Scientist: How does a binder grip a surface where a small nonpolar patch lies among acidic, basic and amide side chains? That is the problem at this site on a bacterial SnoaL-like domain-containing protein.

The target sequence is: MSKLSRQQLIDLAVNDYFGNVDKKNMDAVLATCHADCAVTIQTDHLTHSGIDGIRRMFENLFAGFEEIWHGDFEVTADPENQTVSARFNVRLKDAQGRETRLSNCNFWYVEDGKFRRYYVFMSGENVLR

The starting design, a 75-residue minibinder, is: SLAEVLSPRRVAKARNLIRYFRREVEKEDPAGGEDVIRRALDVARNLFPDPEEHAAVKEAVRRRLEAALERVRAR

Modelled complex:
């Protein structure tokens, strides 16, 4: 796989990953991840390893909240080193309309056009258990 | 029933879990749907760790998702 352009890196993070997280589209989200991908939730020093670990992480999120929204993205992409980082806001609603709001940052390493390793920093309690 | 054990907010959470996984079962062939049910039971244990709540949610998940799986098999 050739290296992704700056815009392709931005699209992978914002549209292909978070856009599909907000739709609860598991298959599309996992398609952005390399087979050996791992994510560390730095807030709790918790790592979800491999596609199965990441699937379980998202199953808990998707089943746990009625609505999921990520927005207000500020993105830095480095096509030479194949990294992308984003600062963004998160809104999670339960069925009673109660909202959890976070201000988060992600940092991703990309390999073969997919996320190989990434880190999530949350402004509050970890919602990716 | 769920309402006999869970508060209204907890019932709503359990129904969201069931709704999410029912849609996932409906996307699969029968073997895939069985995998989804297994994972849904794991998520139910994680989201409802209190033993009394978990027992009620587990039963509702199993019953509702097995009904969805039967609809998949009938296709």
């Amino acid at each position: 796989m050739s290296k992704l352009s700056r815009q392709q890196l931005i699209d992978l993070a914002v549209n292909d990953y978070f856009g599909n997280v907000d739709k609860k589209n598991m298959d599309a989200v996992l398609a952005t991840c390399h087979a050996d991908c791992a994510v560390t939730i730095q807030t709790d020093h918790l790592t979800h390893s491999g596609i199965d670990g990441i699937r379980r992480m998202f199953e808990n999120l998707f089943a746990g909240f009625e609505e999921i929204w990520h927005g207000d993205f500020e993105v830095t992409a480095d096509p030479e080193n194949q990294t992308v980082s984003a600062r963004f806001n998160v809104r999670l609603k339960d069925a009673q309309g109660r909202e959890t709001r976070l201000s988060n940052c992600n940092f991703w390493y990309v390999e073969d056009g997919k996320f190989r390793r990434y880190y999530v920093f949350m402004s509050g309690e970890n919602v990716l258990r | 029933s769920l309402a006999e054990v869970l508060s209204p907010r907890r019932v709503a959470k359990a129904r969201n879990l069931i709704r999410y996984f029912r849609r996932e079962v409906e996307k699969e062939d029968p073997a895939g749907g069985e995998d989804v049910i297994r994972r849904a039971l794991d998520v139910a244990r994680n989201l409802f760790p209190d033993p009394e709540e978990h027992a009620a949610v587990k039963e509702a998940v199993r019953r509702r998702l097995e009904a969805a799986l039967e609809r998949v098999r009938a296709r």

Colleague: It starts with two helices against the site. The binder's first helix reaches the target around Ala63, Glu66 and Arg98, while its second lies along the helical stretch from Arg55 to Ala63. All structures and binding outcomes here are computed predictions rather than measurements.

Scientist: Each step mutates the best design so far, the parent sequence. What does R9T/K13H, in the first helix, do?

Colleague: The predicted effect is negative. In the parent, binder Arg9 forms a salt bridge with target Asp94 and lies against Gln96 and Arg98, while binder Lys13 touches target Gly64. The variant has no reliable modelled placement, and neither mutation can be blamed alone. The starting design remains the parent.

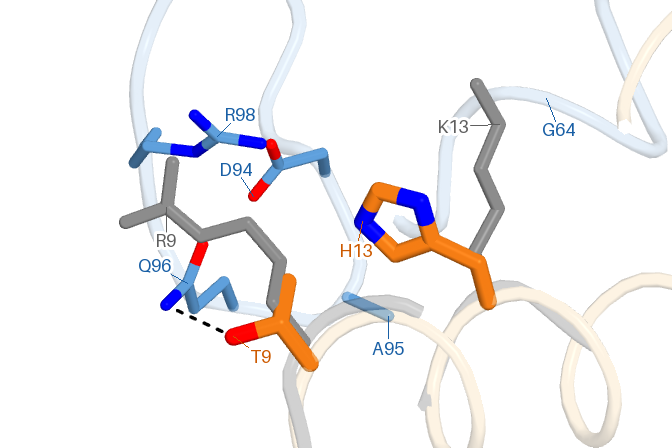
R9T/K13H near target Gly64, Asp94, Gln96 and Arg98, with old side chains gray, new ones orange and target residues blue. Throughout, dashed lines are the polar contacts of just the one model drawn; the discussion ignores those that don't recur across predictions.

Scientist: What about R39W, in the second helix?

Colleague: It is predicted to be damaging. Binder Arg39 pairs with target Glu59 and rests against Arg55 despite their shared charge. Tryptophan finds no consistent contact, and the binder sits differently. A rigid, neutral ring probably cannot replace that flexible, charged side chain.

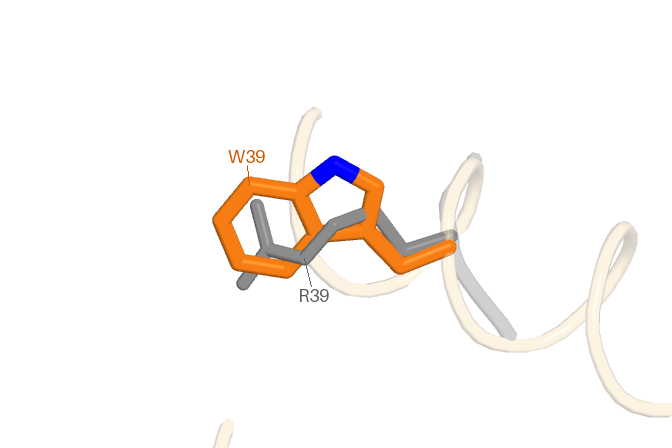
R39W, with the old binder laid onto the new pose and no target residue close enough to draw.

Scientist: And N46D, further along that helix?

Colleague: Here the predicted effect is positive. Binder Asn46 touches target Asn60 and hydrogen bonds to it. Aspartate preserves this and adds a salt bridge to target Arg56, so the gain plausibly comes from adding a complementary charge with little change in shape. N46D enters the parent sequence.

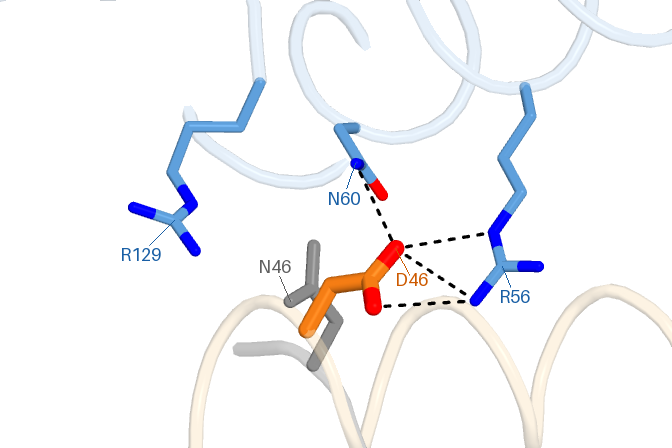
N46D beside target Arg56, Asn60 and Arg129.

Scientist: How does R9E/L47Q fare, with a mutation in each helix?

Colleague: The pair is predicted to be advantageous and is carried forward. Binder Arg9 pairs with target Asp94 but sits near the positive Arg98. Glu9 reverses that arrangement, bridging to Arg98 near the negative Asp94, and also touches Gln96. Binder Leu47 rests on target Asn60 and Ala63, whereas Gln47 hydrogen bonds to the backbone and side chain of Asn60. Meanwhile, binder Ala12 leaves target Gln96, and binder Asn16 loses its bond to the backbone of target Phe65. This step alone cannot divide the credit.

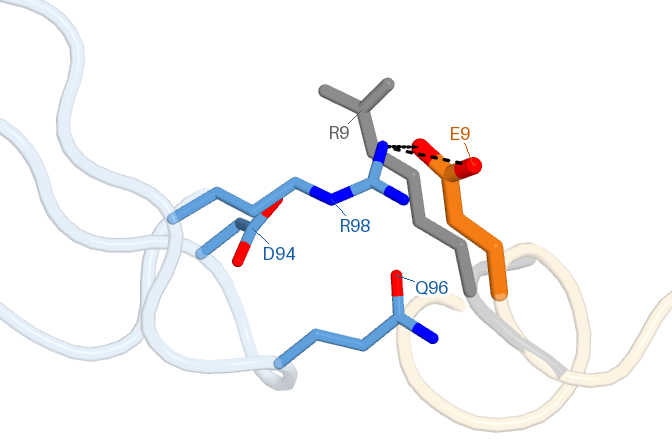
R9E among target Asp94, Gln96 and Arg98.

Scientist: What happens with Y20G, in the first helix?

Colleague: The predicted effect is strongly negative. Binder Tyr20 lies against target Lys24, Phe62 and Ala63, and with glycine no dependable complex emerges. Removing the ring probably leaves nonpolar surface uncovered, and glycine's flexibility may also loosen the helix.

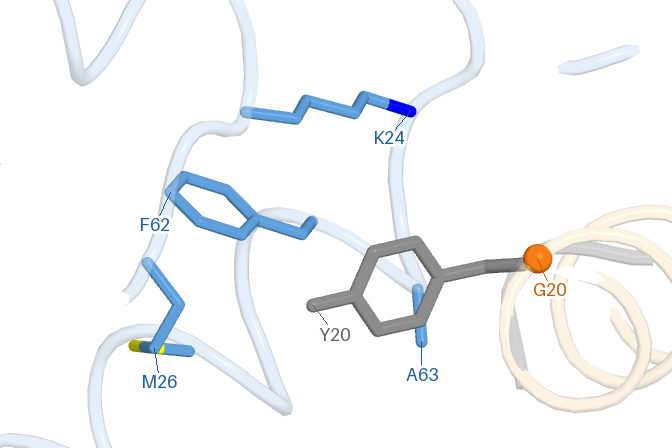
Y20G laid onto the earlier design's pose, with target Lys24, Met26, Phe62 and Ala63.

Scientist: And D42W, in the second helix?

Colleague: That is predicted to be severely damaging. Binder Asp42 touches target Arg56, while the tryptophan variant cannot be placed with confidence. Aromatic rings can stack on arginine, but this position seems better suited to a small acidic group.

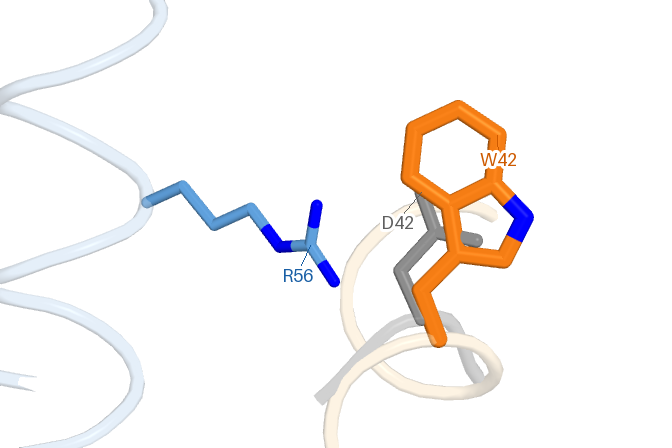
D42W next to target Arg56.

Scientist: What does the neighboring mutation V43E do?

Colleague: Its predicted effect is sharply negative. Binder Val43 nestles against target Glu59 and Asn60, and glutamate leaves the binding arrangement uncertain. A likely cause is that a longer, negative side chain is forced against an acidic target residue.

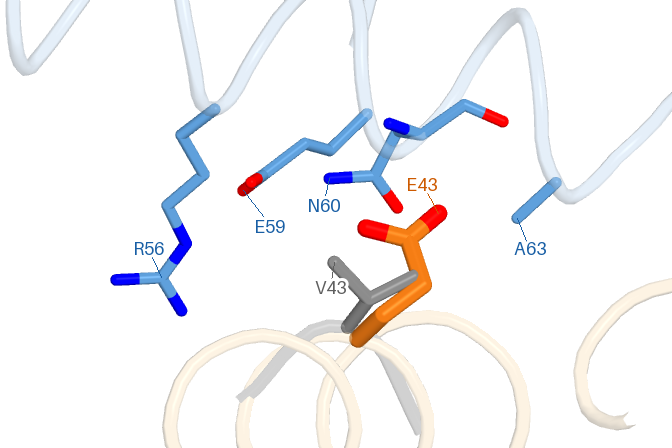
V43E laid onto the earlier design's pose, with target Arg56, Glu59, Asn60 and Ala63.

Scientist: Back in the first helix, how does N16E turn out?

Colleague: It is predicted to be damaging. Binder Asn16 hydrogen bonds to the backbone of target Ala63. Glu16 instead touches target Ala95 and approaches Glu66, where repulsion may explain the result. Elsewhere, binder Ala12 replaces Glu9 against target Gln96, binder Asp42 gains a backbone hydrogen bond with target Arg56, and binder Leu17 loses target Ala63.

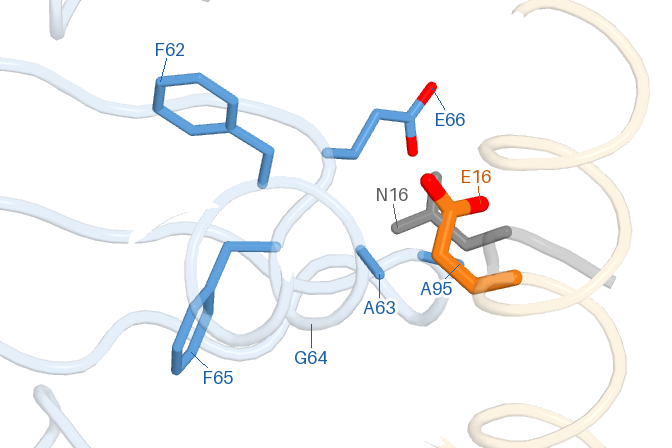
N16E near target Ala63, Glu66 and Ala95.

Scientist: And N16A at the same position?

Colleague: Alanine is predicted to be advantageous, and it joins the parent sequence. It gives up the hydrogen bond to target Ala63 and only grazes Ala63, Glu66 and Ala95, so the contacts do not explain the gain. Perhaps it helps that alanine favors helices and has no polar side chain to strip of water.

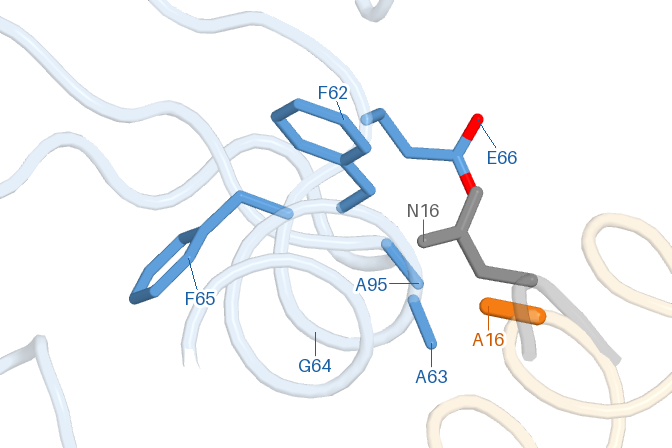
N16A near target Ala63, Glu66 and Ala95.

Scientist: What about Q47L, which restores the starting residue in the second helix?

Colleague: The predicted effect is strongly negative. Binder Gln47 hydrogen bonds to the backbone of target Asn60, while leucine merely rests against that residue. This isolates position 47 and suggests that glutamine's polar amide matters in the current parent. It does not tell us what R9E contributes.

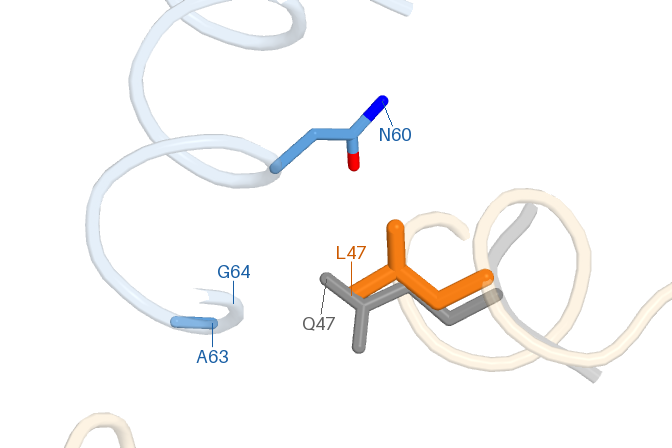
Q47L beside target Asn60, Ala63 and Gly64.

Scientist: How does Q47Y compare with the parent?

Colleague: It is predicted to be highly damaging. Tyrosine retains the bond to the backbone of target Asn60 and presses against Asn60 and Gly64. Binder Ala12 gains contact with target Gln96, and binder Lys13 bonds to the backbone of target Gly64. However, binder Leu17 and Asp46 lose their packing against target Ala63 and Asn60, respectively. The hydrogen bond alone seems insufficient, perhaps because the ring disturbs the surrounding fit.

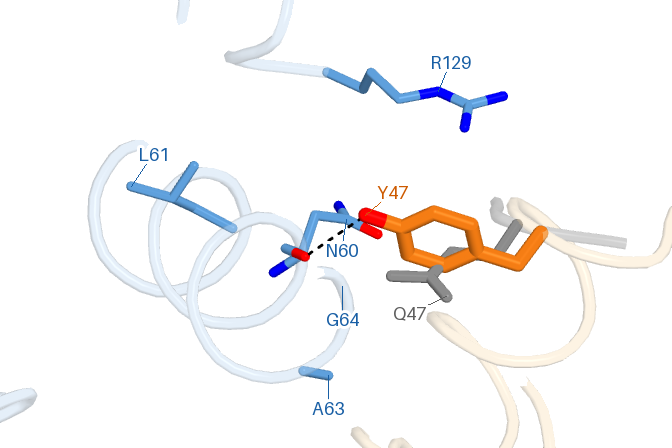
Q47Y with target Asn60, Leu61, Ala63, Gly64 and Arg129.

Scientist: One residue back, what does D46Y do?

Colleague: A large negative effect is predicted. Binder Asp46 bridges to target Arg56 and hydrogen bonds to Asn60. Tyrosine touches Arg56 and hydrogen bonds to it, but gives up the charge pair and the hold on Asn60, which probably matter more. Binder Glu9 and Asp42 also lose packing against target Arg98 and Arg56, respectively.

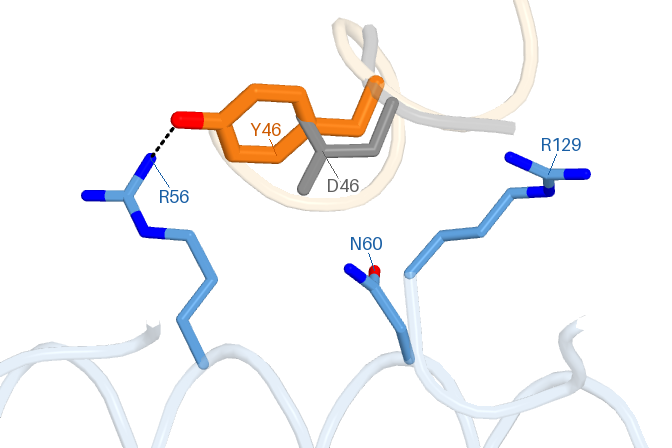
D46Y beside target Arg56, Asn60 and Arg129.

Scientist: And D46G?

Colleague: Glycine is predicted to be very damaging. Where aspartate engages target Arg56 and Asn60, it makes no lasting contact, and binder Asp42 also slips off Arg56. Since removing the side chain is costly too, excess bulk is unlikely to be the whole explanation at this position.

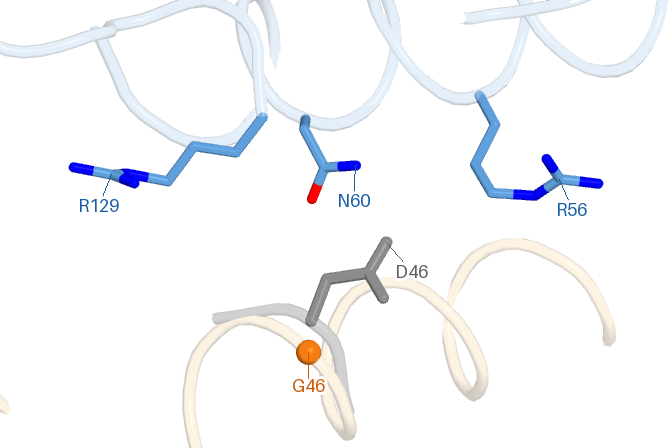
D46G beside target Arg56, Asn60 and Arg129.

Scientist: What comes of Y20W/R39K, which changes both helices?

Colleague: Together their predicted effect is strongly negative. In the parent, binder Tyr20 covers target Phe62 and Ala63, and binder Arg39 lies against target Arg55 and pairs with Glu59. The variant has no trustworthy placement, although it keeps an aromatic ring and a positive charge. Exact shape may matter, but either mutation could be responsible.

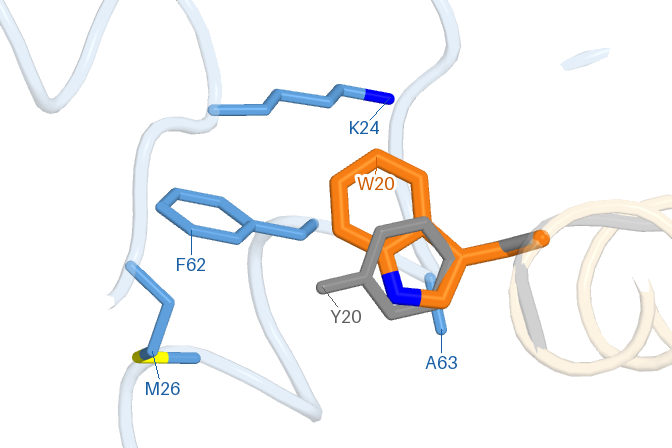
Y20W laid onto the earlier design's pose, with target Lys24, Met26, Phe62 and Ala63.

Scientist: And F21V/R39P, also spread over both helices?

Colleague: This pair is predicted to be severely damaging. Binder Phe21 normally lies on target Glu59 and Ala63, with binder Arg39 also engaging Glu59. After the mutations, no convincing complex is modelled. Valine may be too short to fill the ring's space, and proline may distort the second helix, but their effects cannot be separated.

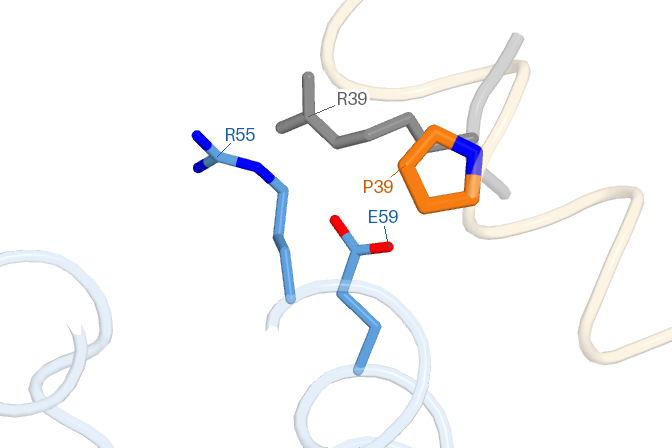
R39P laid onto the earlier design's pose, with target Arg55 and Glu59.

Scientist: How does D46F fare?

Colleague: The predicted effect is negative, by a wide margin. Phenylalanine touches target Asn60 and Arg129, but cannot supply aspartate's salt bridge to Arg56 or hydrogen bond to Asn60. Binder Asp42 also loses target Arg56, and binder Val43 loses target Asn60. Taken with asparagine, tyrosine and glycine, this points to a preference for a short, negative side chain.

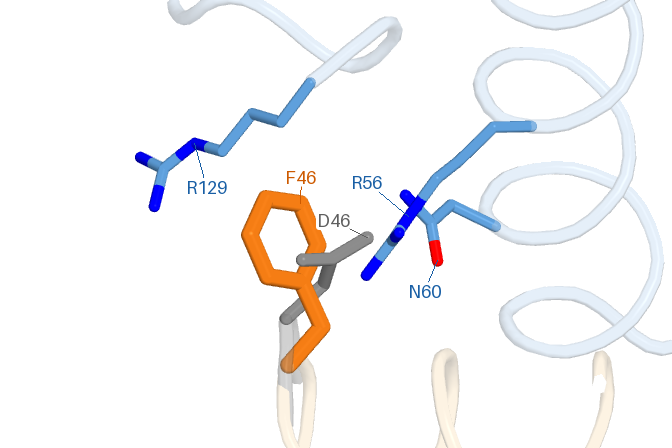
D46F beside target Arg56, Asn60 and Arg129.

Scientist: What does Q47G do?

Colleague: It is predicted to be damaging. Glutamine's bond to the backbone of target Asn60 disappears with nothing consistent in its place. Binder Glu9 and Phe21 also lose packing against target Arg98 and Ala63, respectively. The penalty is smaller than with leucine or tyrosine, so an ill-fitting side chain may cost more here than an absent one.

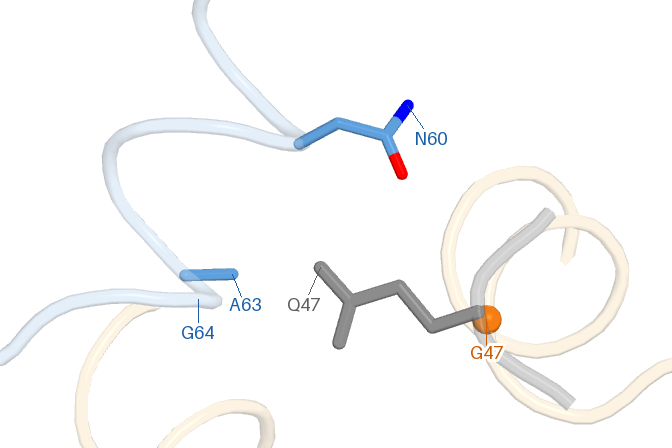
Q47G beside target Asn60, Ala63 and Gly64.

Scientist: And V43T, a helical turn earlier?

Colleague: Its predicted effect is negative. Binder Val43 touches target Glu59 and Asn60, whereas threonine keeps only Asn60. The shapes are similar, but a hydroxyl replaces a methyl group. Together with V43E, this suggests that the position favors compact nonpolar packing, even against polar residues.

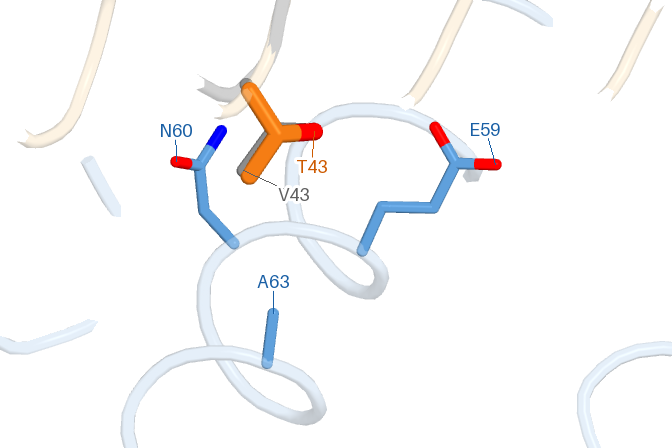
V43T near target Glu59, Asn60 and Ala63.

Scientist: What about R39T?

Colleague: Threonine is predicted to be highly damaging. Binder Arg39 reaches target Arg55 and Glu59, and without it the binder's placement becomes unreliable. Neither threonine nor tryptophan can form the salt bridge to Glu59, which supports the inference that arginine's charge and reach are useful here.

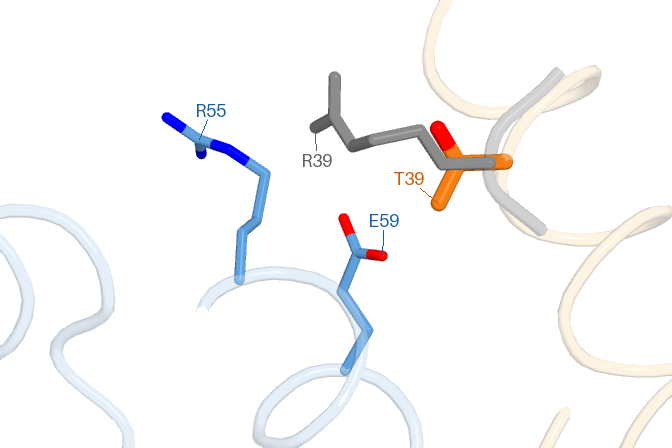
R39T near target Arg55 and Glu59.

Scientist: Which design comes out best overall?

Colleague: The one carrying R9E/N16A/N46D/L47Q. Relative to the start, the predicted effect is strongly positive, and its interface is modelled with confidence.

Its sequence is: SLAEVLSPERVAKARALIRYFRREVEKEDPAGGEDVIRRALDVARDQFPDPEEHAAVKEAVRRRLEAALERVRAR

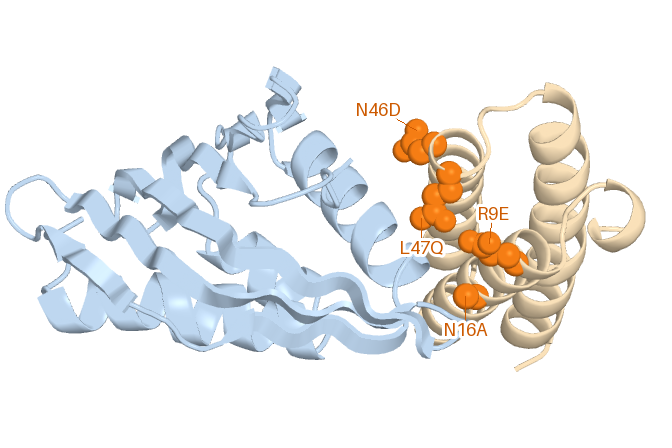
The whole final complex, with the target pale blue, the binder pale orange and side chains that differ from the start as orange spheres.

Scientist: So what does this target want from a binder?

Colleague: On the binder's second helix, the predictions favor a short acid, Asp46, that engages target Arg56 and Asn60, and an amide, Gln47, that bonds to the Asn60 backbone. They also favor the long, positive Arg39 opposite target Glu59, the small Asp42 beside target Arg56, and the compact, nonpolar Val43 against target Glu59 and Asn60.

On the first helix, the favored design covers target Ala63 with Leu17, Tyr20 and Phe21, and has a small alanine at position 16. Binder Glu9 and Arg19 pair with target Arg98 and Glu66, respectively. Of these binder residues, only Tyr20 and Ala16 are supported by single mutations.

The predictions argue against acids at binder positions 16 and 43, near the target's glutamates, and against large rings at 39, 42, 46 and 47. They also disfavor leucine at 47, threonine at 39 or 43, and glycine at 20, 46 or 47. Overall, they favor a covered nonpolar patch bordered by polar side chains whose size and charge match their partners.